# Reading a minibinder interface on an ATP-dependent zinc protease

The landmark of this site is a phenylalanine on a strand, with an isoleucine and a proline close by. The target is an ATP-dependent zinc protease from Gammaproteobacteria, and the design is a 76-residue minibinder. Nobody has measured binding here: all structures and outcomes are computed predictions.

Target sequence: MTDNKEKNVVGWREWLTLPSLGIDAIKAKIDTGARSSAIHAYSIETELIEGQEFAIFQVHPMQDDLSNSITCRAPIVDRRIVRDSGGHEEERLFISTTVEFMGKHWEAEFSLTNRENMAFRMLLGRTSLVGGGLIVDPARSFTQGEELAAKKPTASKESQL

Starting binder: SMTYKEYFEKYLLPAARRRIRERARRRGRGPEADLDELERIYRAFEAAVGGARNDAEAEEIFYRALAKMMRLLRRR

In the starting model, binder helix 3 lies across that phenylalanine, the target's Phe54. Helix 1 meets target Pro19, Ser20, Thr98 and Glu100, while the binder's N-terminus runs along the target's tail around Thr154. Every swap is in the binder, and each mutant is compared with the parent, meaning the best design so far.

## Met70Trp

Met70Trp produces predicted binding equivalent to the parent's. On helix 3, methionine rests against target Gln52 and Pro75. Tryptophan keeps both and reaches target Val77 and Ser96, but the wider footprint brings no clear benefit, so methionine stays.

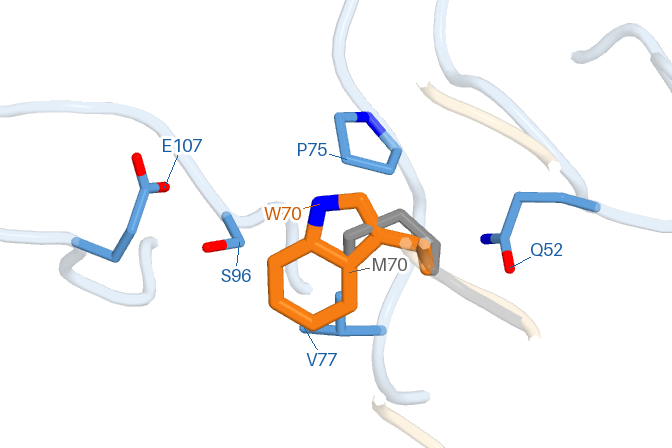
Met70Trp, with the old side chain gray, the new one orange, and target residues including Gln52, Pro75 and Val77 blue. Only one of the repeated predictions is pictured each time, with dashes for its possible hydrogen bonds; some don't hold up in repeat predictions, and the text doesn't count them.

## Tyr4Leu+Arg71Gln

The modelled interface of Tyr4Leu+Arg71Gln is likely on a par with the parent's. Leucine gives up tyrosine's contacts with target Pro153 and Thr154, and neighboring backbone hydrogen bonds to the tail disappear. Glutamine loses arginine's bond to the backbone of target Glu50. The contacts don't explain why this costs so little. Neither swap is kept.

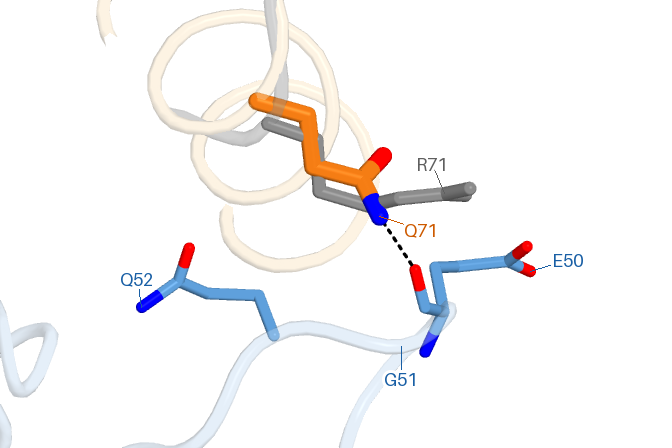
Arg71Gln beside target Glu50, Gly51 and Gln52.

## Tyr63Trp+Arg71Gln

For predicted binding, Tyr63Trp+Arg71Gln is neutral. Either aromatic ring at binder position 63 lies against target Phe54 and Arg73, while the hydrogen bond from position 71 moves from the backbone of target Glu50 to Gly51. Binder Lys10 also gains a salt bridge to target Glu100. The swaps look like even trades, and the parent stands.

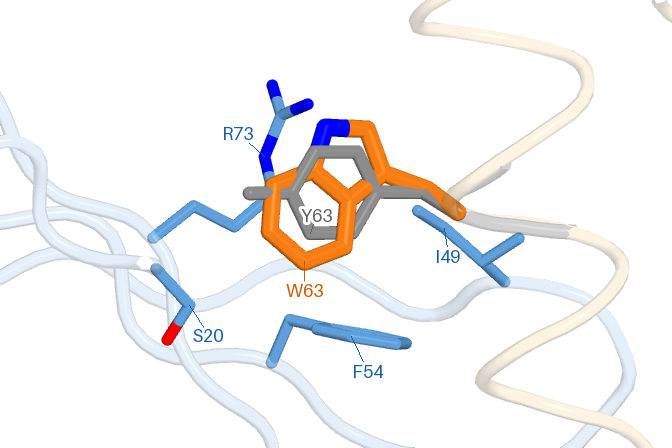
Tyr63Trp with target Ile49, Phe54 and Arg73.

## Leu66Met+Lys68Thr

Checked in silico, Leu66Met+Lys68Thr looks like a downgrade. Methionine touches target Phe54 and Pro75 as leucine does, but threonine loses lysine's contact with target Glu50. The cost could come from a floppier side chain at 66 or from removing a positive charge near an acid. Both are dropped.

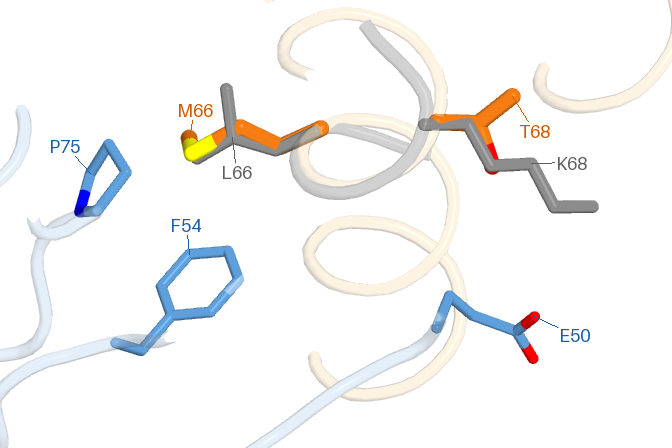
Leu66Met+Lys68Thr near target Glu50, Phe54 and Pro75.

## Ala67Gly+Arg74Ala

Introducing Ala67Gly+Arg74Ala is expected to lower binding sharply. In the parent, Ala67 nestles against target Ile49, Gln52 and Phe54, and binder Arg74 hydrogen-bonds to that same glutamine. The mutant cannot be placed reliably and is discarded. Glycine may loosen helix 3 as well as removing a methyl group, but the swaps cannot be judged separately.

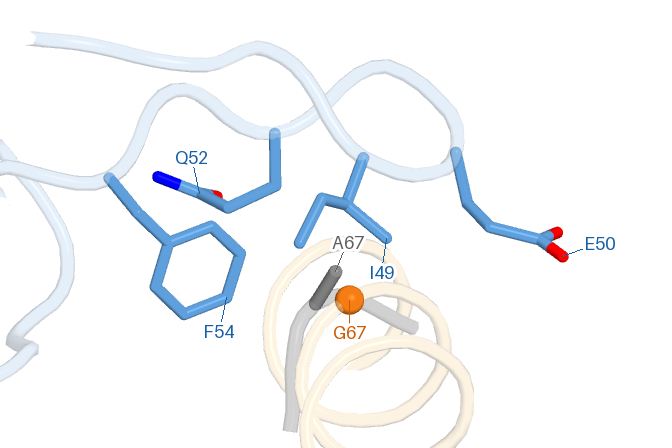
Ala67Gly with target Ile49, Gln52 and Phe54.

## Ala15Phe+Arg74Lys

Compared with the parent, Ala15Phe+Arg74Lys produces tighter predicted binding. On helix 1, alanine only grazes target Glu107, whereas phenylalanine lies against it. Lysine preserves the hydrogen bond to target Gln52. Elsewhere, binder Lys10 pairs with target Glu100, while binder Ser1 and Glu6 let go of target Lys157. The added packing is a plausible cause, though it is not isolated. Both swaps carry forward.

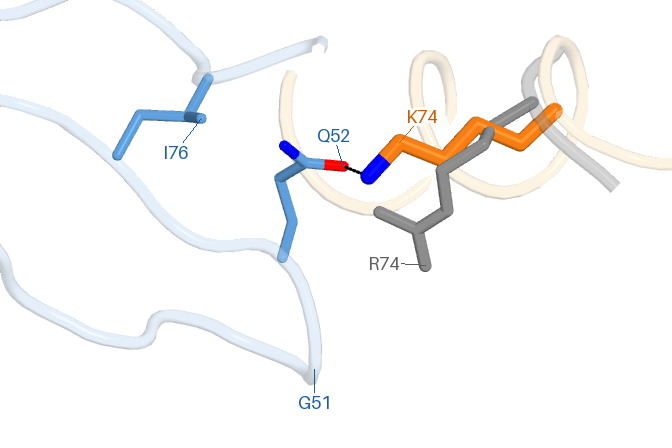
Arg74Lys beside target Gly51, Gln52 and Ile76.

## Tyr7Val

The computed interface of Tyr7Val is likely as good as the parent's. Valine gives up tyrosine's hydrogen bonds to target Ser20 and Thr98 and touches target Pro153 instead, while the binder's N-terminal contacts with target Lys157 return. Gains and losses may cancel, and tyrosine stays.

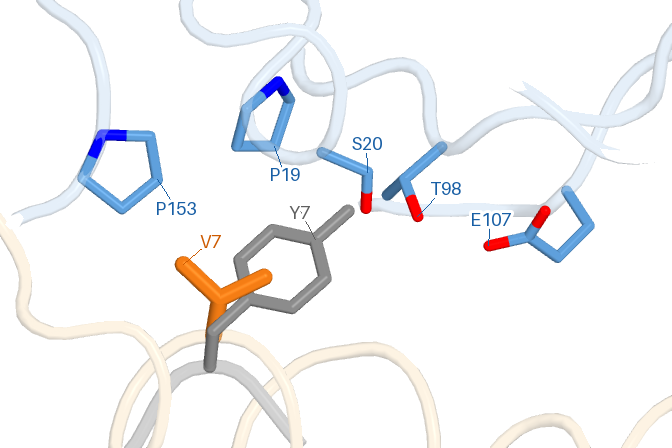
Tyr7Val among target Pro19, Ser20, Thr98 and Pro153.

## Tyr7Ile+Arg71Met

Tyr7Ile+Arg71Met is predicted to be beneficial for binding. Isoleucine sits against target Ser20 and Pro153, without tyrosine's hydrogen bonds. Methionine keeps arginine's packing on target Gly51 and Gln52 but loses its bond to the Glu50 backbone. Binder Ser1 and Thr3 pick up tail contacts. Nonpolar packing seems sufficient at both sites, and the pair becomes the new parent.

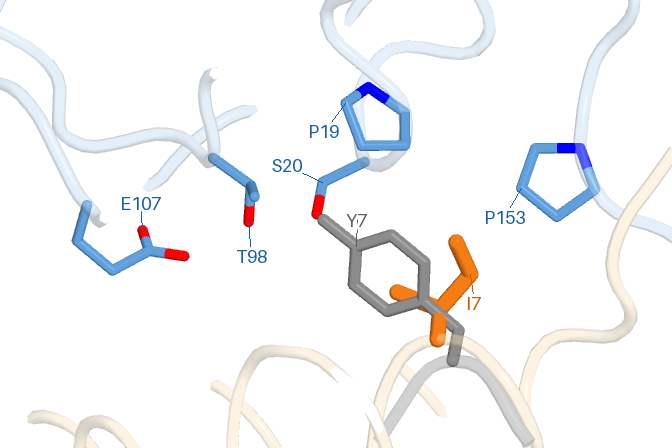
Tyr7Ile with target Pro19, Ser20 and Pro153.

## Leu12Lys

In silico, Leu12Lys looks like an upgrade. Leucine on helix 1 merely brushes target Thr98 and Glu107. Lysine hydrogen-bonds to target Ser20 and Thr98 and forms a salt bridge with Glu107. This swap comes alone, so the credit is clear, and the likely reason is that an amine suits two hydroxyls and a carboxylate better than a hydrocarbon does. It carries forward.

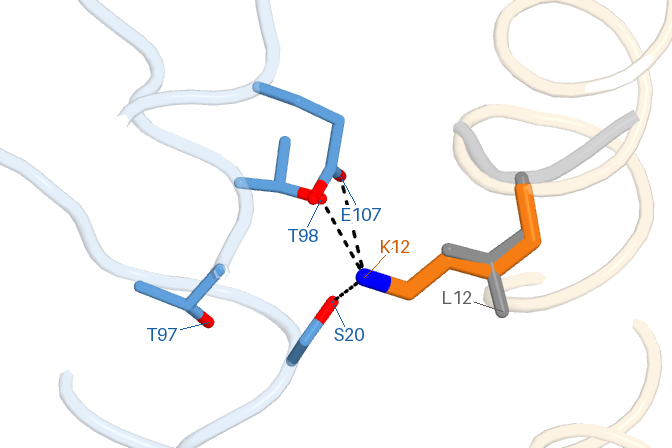
Leu12Lys near target Ser20, Thr98 and Glu107.

## Ala67Lys

Introducing Ala67Lys is predicted to weaken binding greatly. Alanine is hemmed in by target Ile49, Glu50, Gln52 and Phe54, and with lysine no trustworthy complex emerges. There is probably too little room for a long side chain, even with an acid nearby. Alanine stays.

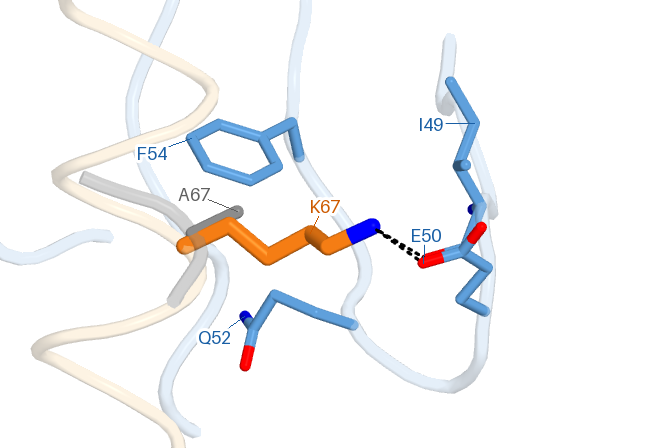
Ala67Lys with target Ile49, Glu50, Gln52 and Phe54.

## Asp55Val

Asp55Val gives modelled binding about equal to the parent's. Aspartate on helix 3 touches target Thr154 and hydrogen-bonds to the Ala155 backbone, whereas valine meets target Leu161. The binder shifts and loses N-terminal bonds to the tail, which may accommodate more than one arrangement. The parent is unchanged.

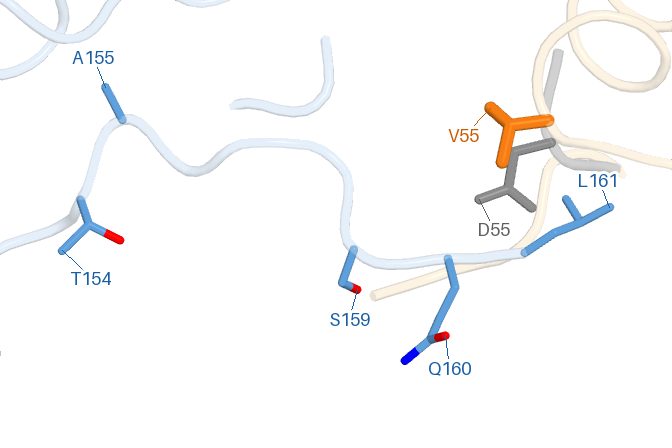
Asp55Val beside target Thr154, Ala155 and Leu161.

## Ala58Met+Ala67Arg

The predicted interface of Ala58Met+Ala67Arg is likely far worse than the parent's. Methionine loses alanine's contact with target Ala155, and the binder's N-terminus loses tail contacts. Arginine makes a salt bridge with target Glu50, but leaves target Phe54 and approaches the like charge of target Arg73. Crowding and repulsion may outweigh the new bridge. Neither swap is kept.

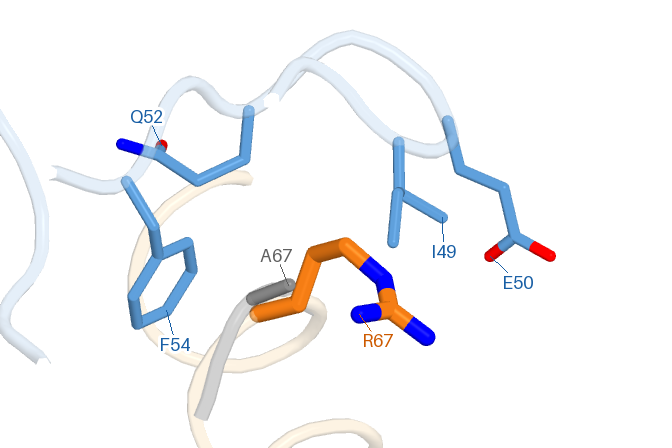
Ala67Arg near target Ile49, Glu50, Gln52 and Phe54.

## Ile7Tyr+Leu66Met

For computed binding, Ile7Tyr+Leu66Met is strongly detrimental. In this parent, Ile7 touches target Pro19 and Pro153, and tyrosine trades the latter for hydrogen bonds to target Ser20. Methionine retains leucine's partners, while binder Tyr11 loses its packing against target Glu100. These modest changes don't explain so large a drop. The parent stands.

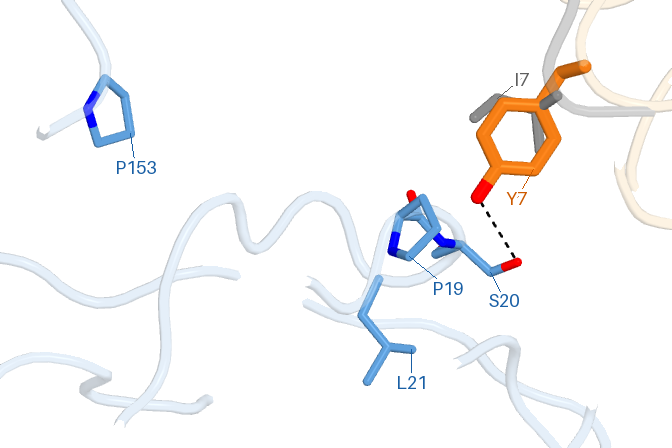
Ile7Tyr with target Pro19, Ser20 and Pro153.

## Glu59Leu+Ala67Arg

In the model, Glu59Leu+Ala67Arg looks like a major downgrade. The parent's Glu59 forms a salt bridge with target Lys152, which leucine cannot do, and arginine again replaces the alanine next to target Phe54. No dependable placement results, so crowding remains an inference. The mutant is set aside.

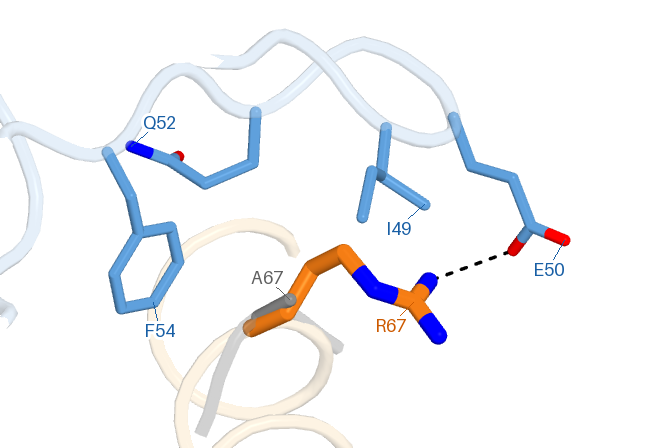
Ala67Arg shown with target Ile49, Glu50, Gln52 and Phe54.

## Tyr11Thr+Lys68Glu

Introducing Tyr11Thr+Lys68Glu is expected to lower binding. Threonine hydrogen-bonds to target Thr98 but loses tyrosine's contacts with target Pro19 and Glu100, and binder Lys10 loses its salt bridge. Glutamate at 68 puts a negative charge beside target Glu50, where lysine offers a positive one. Either swap could hurt, and neither is kept.

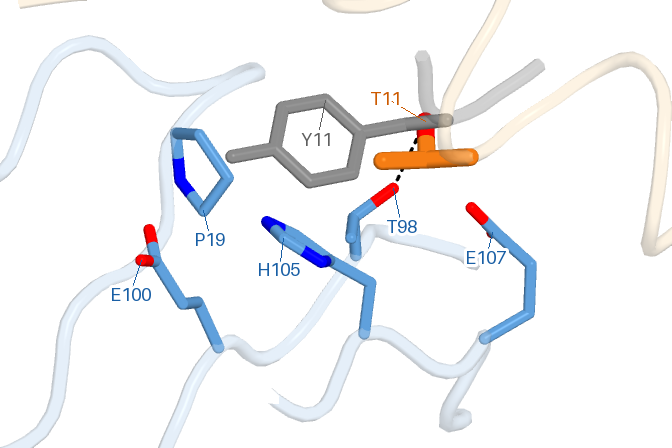
Tyr11Thr among target Pro19, Thr98, Glu100 and His105.

## Ile7Tyr+Arg64Ser

Ile7Tyr+Arg64Ser produces looser predicted binding than the parent. Tyrosine keeps both target prolines and adds hydrogen bonds to target Ser20, while serine hardly reaches target Glu50, which arginine leans on. Losing that positive neighbor may matter, although tyrosine could share the blame. The parent remains.

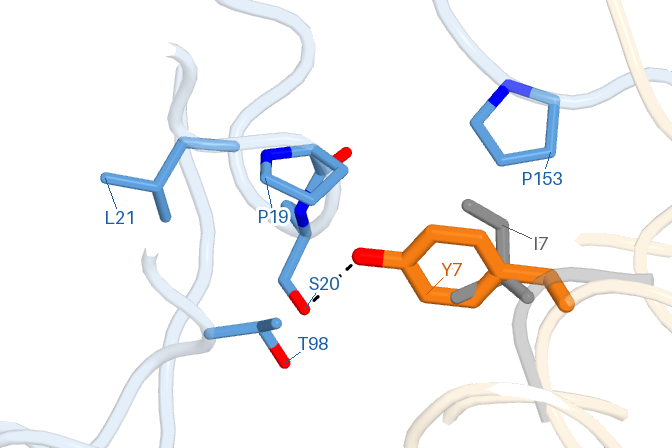
Ile7Tyr beside target Pro19, Ser20, Thr98 and Pro153.

## Tyr11Arg+Ala58Gln

The modelled interface of Tyr11Arg+Ala58Gln likely matches the parent's. Arginine keeps tyrosine's packing against target Thr98 and His105 and replaces the hydrogen bond to Glu100 with a salt bridge, so it may do much the same job. Glutamine leaves target Ala155, and several N-terminal contacts with the tail go too. Neither swap is adopted.

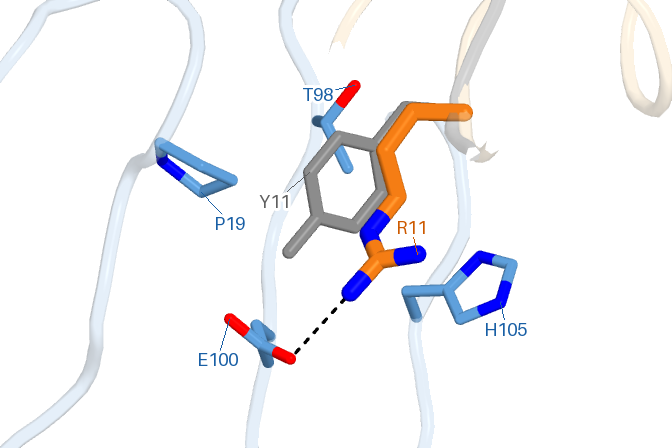
Tyr11Arg with target Thr98, Glu100 and His105.

## Tyr11Ala+Lys74Glu

Tyr11Ala+Lys74Glu is predicted to be detrimental to binding. Of tyrosine's partners, alanine retains only target Thr98, and glutamate loses lysine's hydrogen bond to target Gln52. Binder Lys10 parts from target Glu100, though binder Lys12 gains packing on target Glu107. Losses on either helix could be responsible, and the pair is dropped.

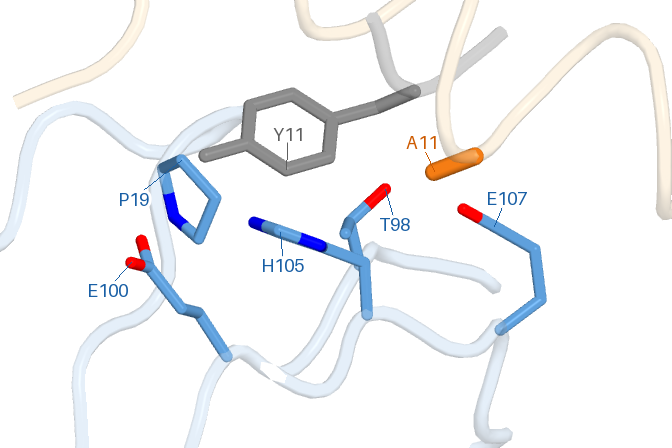
Tyr11Ala near target Pro19, Thr98, Glu100 and His105.

## Met70Ile

Checked computationally, Met70Ile looks like a step down. Both side chains touch target Gln52 and Pro75, so the contacts offer no explanation. Since the larger tryptophan is tolerated in the starting design, branching close to the helix backbone is a likelier problem than size. Methionine stays.

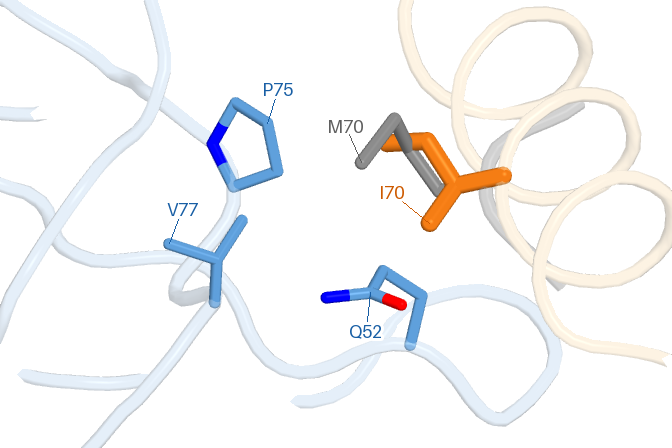
Met70Ile beside target Gln52, Pro75 and Val77.

## Tyr7Ile+Leu12Lys+Ala15Phe+Arg71Met+Arg74Lys

The best design overall carries these five swaps. It is predicted to bind far better than the starting binder, and its interface is modelled with confidence.

Final binder: SMTYKEIFEKYKLPFARRRIRERARRRGRGPEADLDELERIYRAFEAAVGGARNDAEAEEIFYRALAKMMMLLKRR

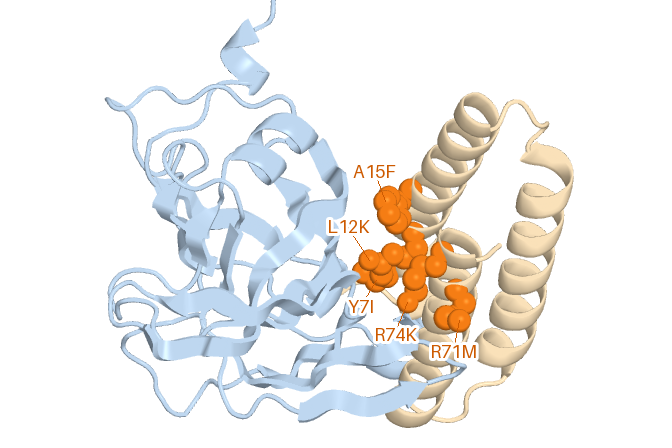
The whole final complex, with the target pale blue, the binder pale orange, and side chains that differ from the start as orange spheres.

## What this target wants

On helix 1, the predictions favor lysine at binder position 12, facing target Ser20, Thr98 and Glu107. This is the only gain traced to a single swap. Position 11 appears to need a side chain long enough to engage target Glu100, such as tyrosine or arginine. Binder Ile7 and Phe15 add packing, though each shares its credit with a partner swap.

On helix 3, they favor alanine at 67 against target Phe54, surrounded by an aromatic at 63, leucine at 66 and methionines at 70 and 71. They also lean toward positive residues at 64 and 68 near target Glu50, and a hydrogen-bond donor at 74 for target Gln52, although that evidence comes from paired swaps. Contacts with the target's tail seem more negotiable, since several mutants shed them at little predicted cost.

Above all, the predictions argue against replacing binder Ala67: every mutant with glycine, lysine or arginine there fares far worse. They also disfavor isoleucine at 70 and, less certainly, methionine at 66, short side chains at 11 and acids at 68 or 74.